Reshaping a minibinder against HmoA

The target is the bacterial heme-degrading monooxygenase HmoA.

Target sequence: MIHIWATVEIGDLEKFVGVFATAGARARRQHGSRSSRVFAVPGDPSQVRVLFEWDSREAFEGFLNDPEVRATMQSSGTVGRPDFLFLDALADLPG

Starting minibinder, 94 residues: SEAERRAERRLRRILLDALMDGLVDVGAEYVRQARAGSPSPQMRLLLRAYVRQLGEFSPEAEREVERLARRGATREEFRRWAARTKRELMARIQ

Predicted complex (target, then binder):
Amino acid sequence: MIHIWATVEIGDLEKFVGVFATAGARARRQHGSRSSRVFAVPGDPSQVRVLFEWDSREAFEGFLNDPEVRATMQSSGTVGRPDFLFLDALADLPG
Amino acid sequence: SEAERRAERRLRRILLDALMDGLVDVGAEYVRQARAGSPSPQMRLLLRAYVRQLGEFSPEAEREVERLARRGATREEFRRWAARTKRELMARIQ
């Protein structure tokens, strides 16, 4: 299991959330996503950050290469290509 | 092309199915929070996103779900409405 920090530029927050939570969520589950958390960037409505938990890097790459996923992302109004940072979990800490 | 049109119809069905399934939970949770005080900003955004997406399929369905949310509909009322509405809208995707 891996974590991925995505930097995403968007044109319309409601449209992004709507697609991301529906068709996007279905597509992610089919490809091994375990969870997604979406964050706003204060002061910049064109920017979101997503923290993914994913089964493996290979599964995530398979997701990105799926033509239906590409079509779904195009329908969400995402601008350009998101940036992905692959992260290994070190610890879950209190407070 | 015909292949592109088929792919587009497939995507629309996937979106609609996921949307209608999600609206039951999102609508019920919105009403629960409204009764407990007021919905959170995150809950308001989520309901707005789902409702707006539904409006792209049907402005009438959008108005219906807005009325259900305003009236404090039960989960069962959302479920019955969503099942009927999904069947009707799926039949229109051709």

All structures and binding outcomes here are predictions, with no experimental measurements behind them.

Is predicted binding diminished in the L11H variant, with the starting design as the baseline?

Result: No, it is enhanced. In the binder's first helix, L11 rests against target A71. Histidine keeps that contact, reaches target T72 and S75, and hydrogen bonds to S75, which leucine's side chain cannot do. Binder Q53 also gains a hydrogen bond to target T22. A polar ring seems to suit this hydroxyl-bearing patch, and L11H joins the baseline.

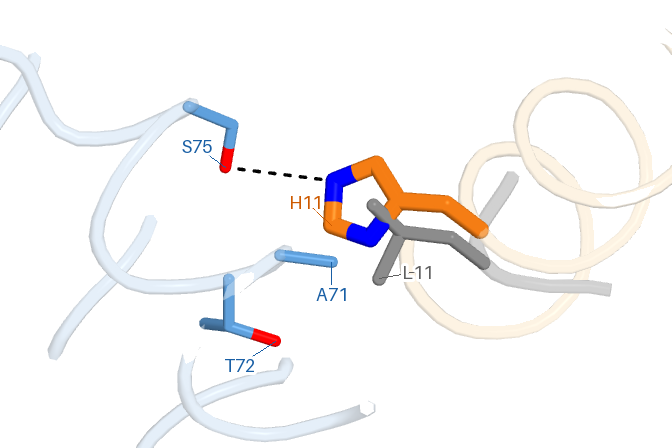
The L11H swap, with the old side chain in gray, the new one in orange, and target A71, T72 and S75 in blue. In every panel, a dashed line is a polar contact in that particular model; a bond that most other predictions lack is treated as absent in the text.

In predicted binding, is H11S/Y50W an improvement or a regression?

Result: A large regression. Serine hydrogen bonds to target T72 but gives up histidine's packing and its bond to target S75. In the binder's second helix, tryptophan lies against target A21 and T22 as tyrosine does, without the hydrogen bond to the A21 backbone. Binder E56 gains a salt bridge to target K15, while binder D21 loses its bridge to target R26. Either swap could be responsible, and neither is kept.

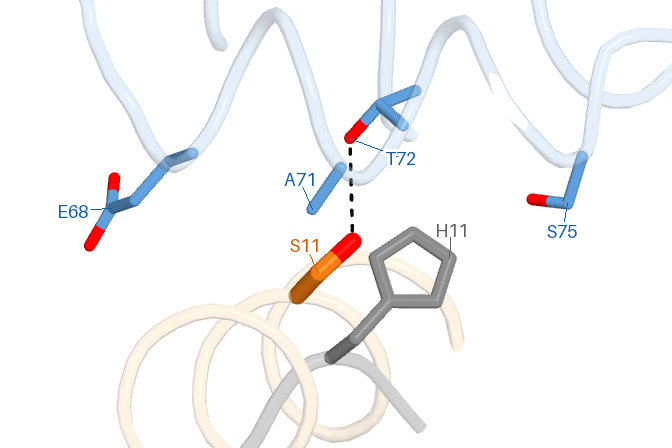
H11S beside target E68, A71, T72 and S75.

Is the design expected to bind worse after A18Y?

Result: Yes, worse. The small first-helix alanine sits against target T22, whereas tyrosine leans on target A25 and R26. Binder I14 also meets that arginine, but the salt bridges to it from binder D17 and D21 disappear. The bulky ring probably disturbs this charge pairing, and alanine stays.

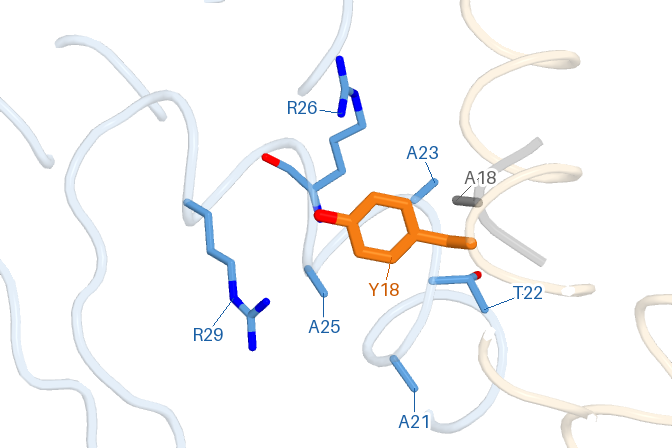
A18Y among target residues including T22, A25 and R26.

Does L46G/R52L reduce the binder's modelled hold on the target?

Result: Yes, greatly. In the baseline's second helix, L46 only grazes target V17 and A21, while R52 forms salt bridges with target D12 and E14. The variant cannot be placed reliably on the target. Removing the positive charge could hurt, as could a helix-loosening glycine, but their effects cannot be separated. Both swaps are dropped.

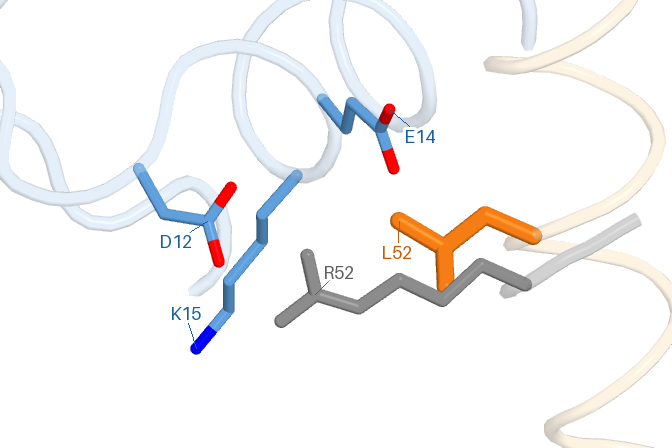
R52L beside target D12, E14 and K15.

Is computed binding diminished in the A18S/R52Y variant?

Result: Yes, sharply. Serine keeps alanine's contact with target T22, while tyrosine trades the salt bridges to target D12 and E14 for contact with K15. Binder D21 loses its bridge to target R26, and binder Q53 its hydrogen bond to target T22. Leaving the acidic patch without its arginine is a plausible cost, though again two swaps come together. Neither carries forward.

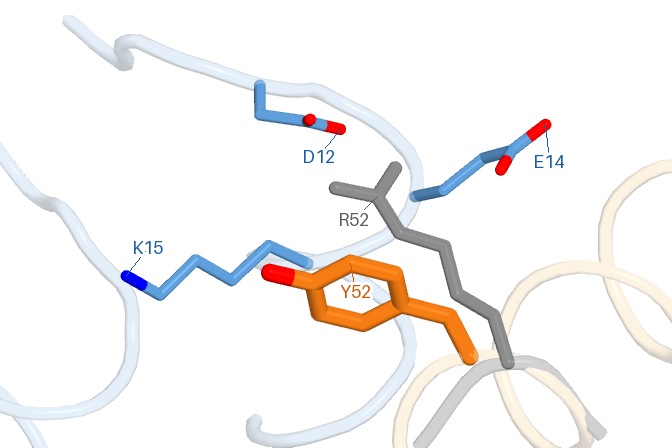
R52Y with target D12, E14 and K15.

Is L19A a predicted improvement or a regression over the baseline?

Result: Neither; it performs on par. Leucine and alanine both just brush target T22 from the first helix, suggesting that the larger side chain adds little. Binder A18 and Q53 pick up contacts with target A23 and V19, respectively, to no clear benefit. The baseline keeps L19.

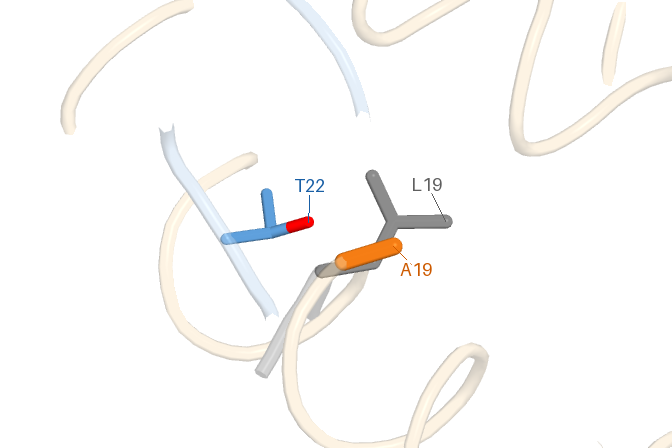
L19A near target T22.

Is the D21E/A49K variant modelled as a worse binder than the baseline?

Result: Yes, far worse. Binder D21 ordinarily pairs with target R26, and binder A49, in the second helix, nestles against target E14 and V17. No dependable bound arrangement emerges for the variant. Glutamate preserves the charge with a longer reach, and lysine may be too large for alanine's place, but neither swap is tested alone. Both are set aside.

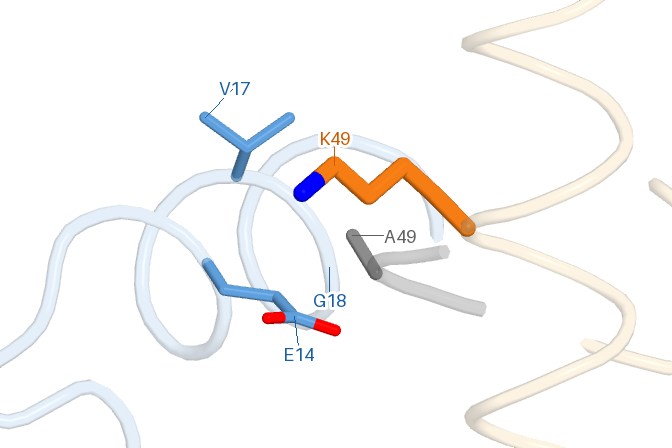
A49K facing target E14, V17 and G18.

Does S38T/A49S loosen the predicted hold?

Result: No, the hold becomes much firmer. Binder position 38 lies in a loop and makes no lasting target contact with either side chain. S49 retains the packing against target E14 and V17 and adds a hydrogen bond to the E14 backbone. Binder L15 also meets target S75, and binder A18 meets target A23. A hydroxyl small enough to fit is an appealing explanation, though the loop swap may contribute. Both swaps enter the baseline.

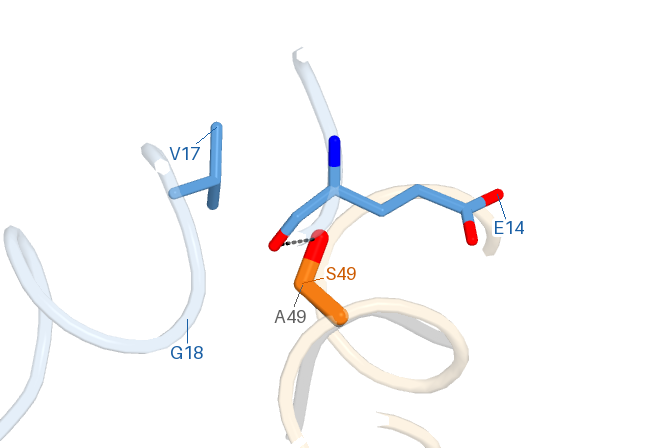
A49S facing target E14, V17 and G18.

Is predicted binding diminished in the S49T variant?

Result: Yes, severely. Serine fits against target E14 and V17 and bonds to the E14 backbone, but with threonine the binder's placement becomes uncertain. Threonine keeps the hydroxyl and adds only a methyl branch, which suggests there is very little spare room here. S49 stays.

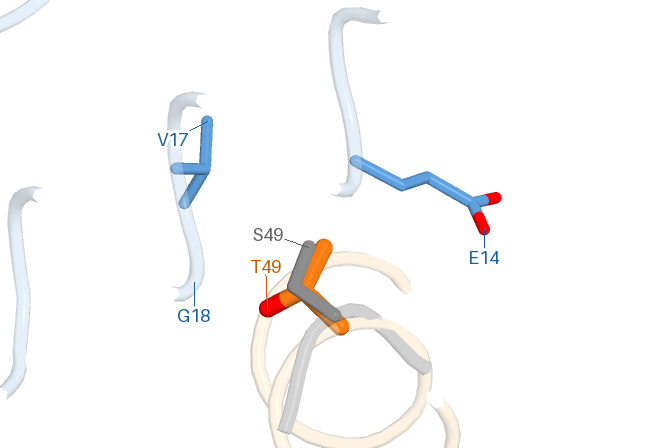
S49T facing target E14, V17 and G18.

In computed binding, is I14V a step forward or back?

Result: Neither; it is about level. In the first helix, isoleucine rests on target E68, while the shorter valine only skims E68 and R26. That packing appears to be dispensable, but with nothing gained, the baseline retains I14.

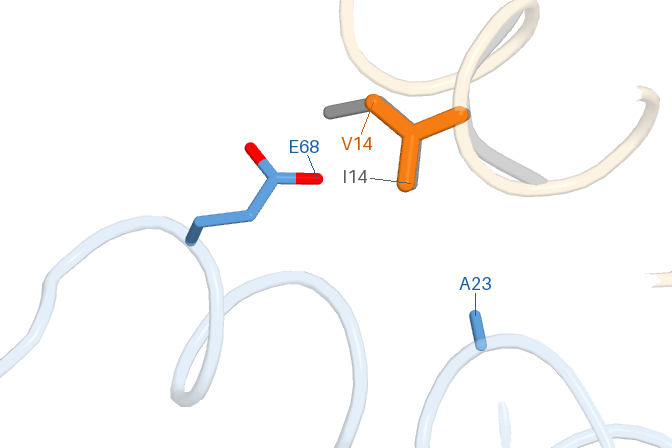
I14V with target A23 and E68.

Is the design expected to bind worse after L19R?

Result: Yes, much worse. Leucine has only a glancing contact with target T22, yet arginine leaves the binder with no convincing placement. Since alanine is tolerated, the trouble probably lies in introducing a long, charged side chain. The swap is discarded.

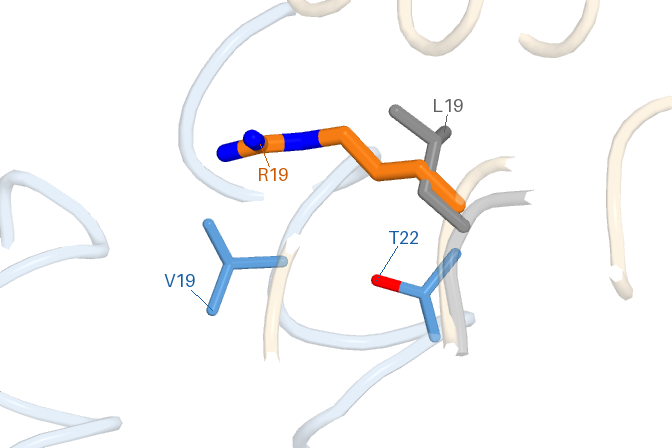
L19R near target V19 and T22.

Does D21G reduce how well the modelled binder holds on?

Result: Yes, by a wide margin. Glycine removes the salt bridge to target R26, and contacts shift along the first helix. Binder H11 loses the hydrogen bonds it makes in this baseline to target E68 and S75, binder L15 moves from target S75 to A23, and binder R10 pairs with target E68. Glycine's flexibility may unsettle the helix, so the missing bridge need not be the cause. D21 remains.

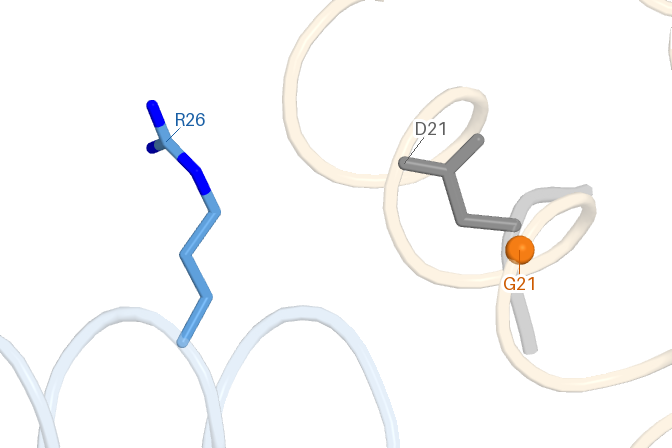
D21G opposite target R26.

Is computed binding diminished in the A3E/H11L variant?

Result: Yes, greatly. Binder position 3, early in the first helix, has no persistent target contact before or after. Leucine at position 11 touches only target A71, whereas histidine packs against E68, A71 and T72 and hydrogen bonds to E68, S75 and the A71 backbone. Given the earlier gain from L11H alone, losing this network likely matters, though A3E may add to the cost. Neither swap is kept.

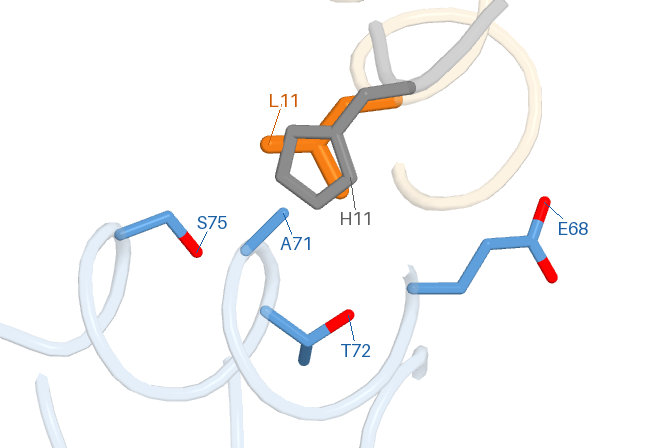
H11L beside target E68, A71, T72 and S75.

In predicted binding, is D17Q an improvement or a regression?

Result: A large regression. The first-helix aspartate forms a salt bridge with target R26, while neutral glutamine finds no stable partner. Binder H11 loses its bond to target E68, and binder I14 and L15 lose their packing on target E68 and S75. A new bond from binder Q53 to the target V19 backbone does not compensate. The negative charge seems to anchor this helix, and D17 stays.

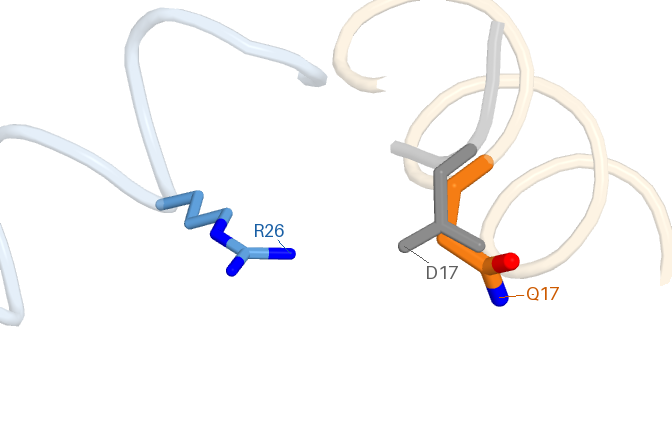
D17Q opposite target R26.

Is the L19K variant modelled as a worse binder than the baseline?

Result: Yes, far worse. Leucine lies at the edge of target T22, and with lysine no trustworthy complex emerges. This echoes arginine and strengthens the inference that a long, positive side chain is unwelcome here. Leucine is retained.

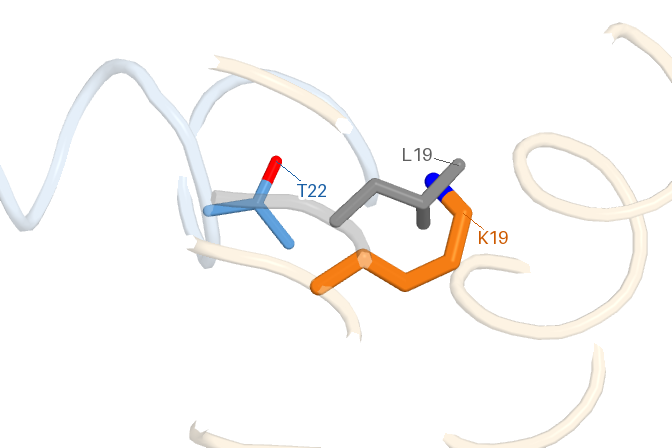
L19K near target T22.

Does A18I weaken the predicted hold?

Result: Yes, the hold is reduced. Alanine sits against target T22 and A23, while isoleucine contacts T22 and R26. Binder I14 and L45 gain packing, but binder H11 loses its packing on target A71 and T72 and its bond to S75. As with tyrosine, added bulk seems to alter how the helix sits. A18 stays.

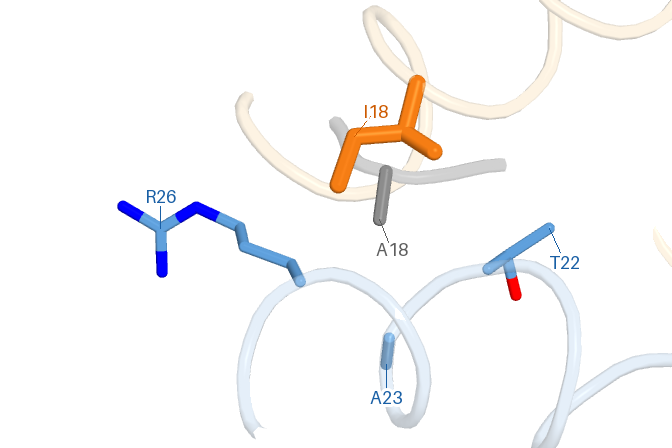
A18I with target T22, A23 and R26.

Is expected binding diminished in the H11L/S49A variant?

Result: Yes, sharply. Leucine merely rests on target E68, without histidine's hydrogen bonds. Alanine still contacts target E14 and V17 but lacks serine's bond to the backbone. This variant differs from the start only by S38T, so the loop swap alone cannot sustain the gains. The baseline keeps H11 and S49.

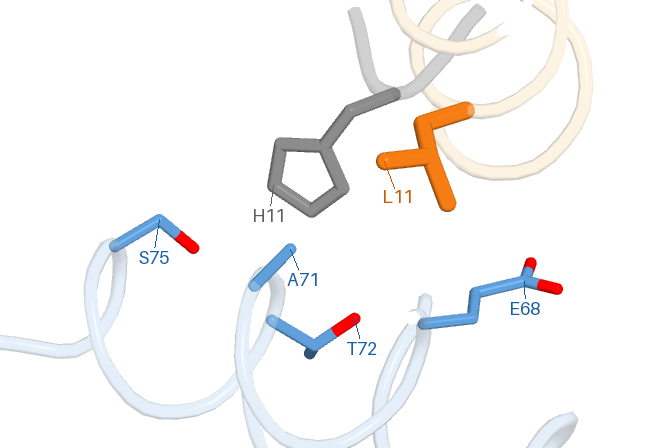
H11L with target E68, A71, T72 and S75.

In computed binding, is Y50Q an improvement or a regression?

Result: An improvement. Glutamine stays against target T22 but gives up tyrosine's packing and backbone hydrogen bond at target A21. Elsewhere, binder R10 gains a salt bridge with target E68, and binder L45 settles on target V17. The local contacts do not explain the gain, though a slimmer side chain may let both helices seat better. Y50Q joins the baseline.

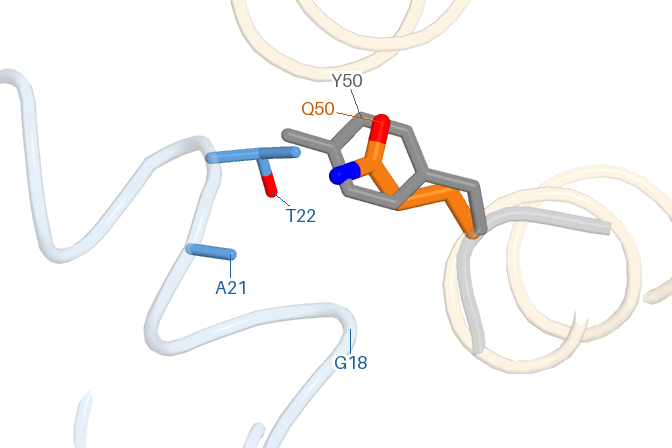
Y50Q beside target G18, A21 and T22.

Is the design predicted to bind worse after D21L?

Result: No, about the same. Leucine loses the salt bridge and only brushes target R26. The bridge therefore looks dispensable in this baseline, and because leucine favors helices, the result fits the idea that glycine's cost comes from flexibility. The baseline keeps D21.

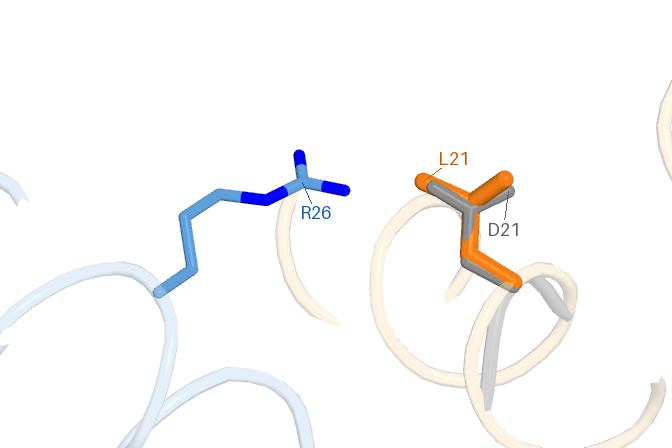
D21L opposite target R26.

The best design overall carries L11H/S38T/A49S/Y50Q. It is predicted to bind far better than the start, with a confidently modelled interface.

Final sequence: SEAERRAERRHRRILLDALMDGLVDVGAEYVRQARAGTPSPQMRLLLRSQVRQLGEFSPEAEREVERLARRGATREEFRRWAARTKRELMARIQ

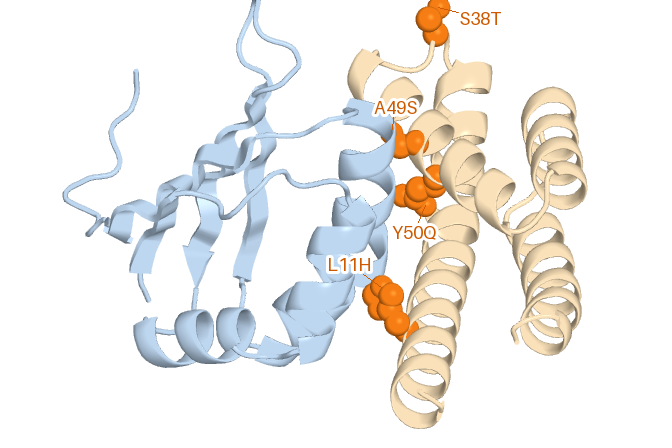
The final complex, with the target in pale blue, the binder in pale orange, and side chains that differ from the start as orange spheres.

Against HmoA, the predictions favor polar anchors combined with small side chains at close contacts. On the binder's first helix, that means histidine at 11 to hydrogen bond with target E68, A71 and S75, aspartate at 17 to pair with target R26, and alanine at 18 against target T22 and A23. Binder R10 adds a salt bridge to target E68. Binder positions 14 and 21 are more forgiving, accepting valine and leucine respectively.

On the second helix, the predictions favor serine at 49 against the target E14 backbone and glutamine over tyrosine at 50 beside target T22. Binder R48 and R52 meet the acidic target patch of D12 and E14, although R48 is never varied and R52 changes only alongside other swaps. The binder changes predicted to be worth avoiding are bulk at 18, anything larger than serine at 49, long positive side chains at 19, glycine at 21, and loss of the histidine at 11 or the negative charge at 17.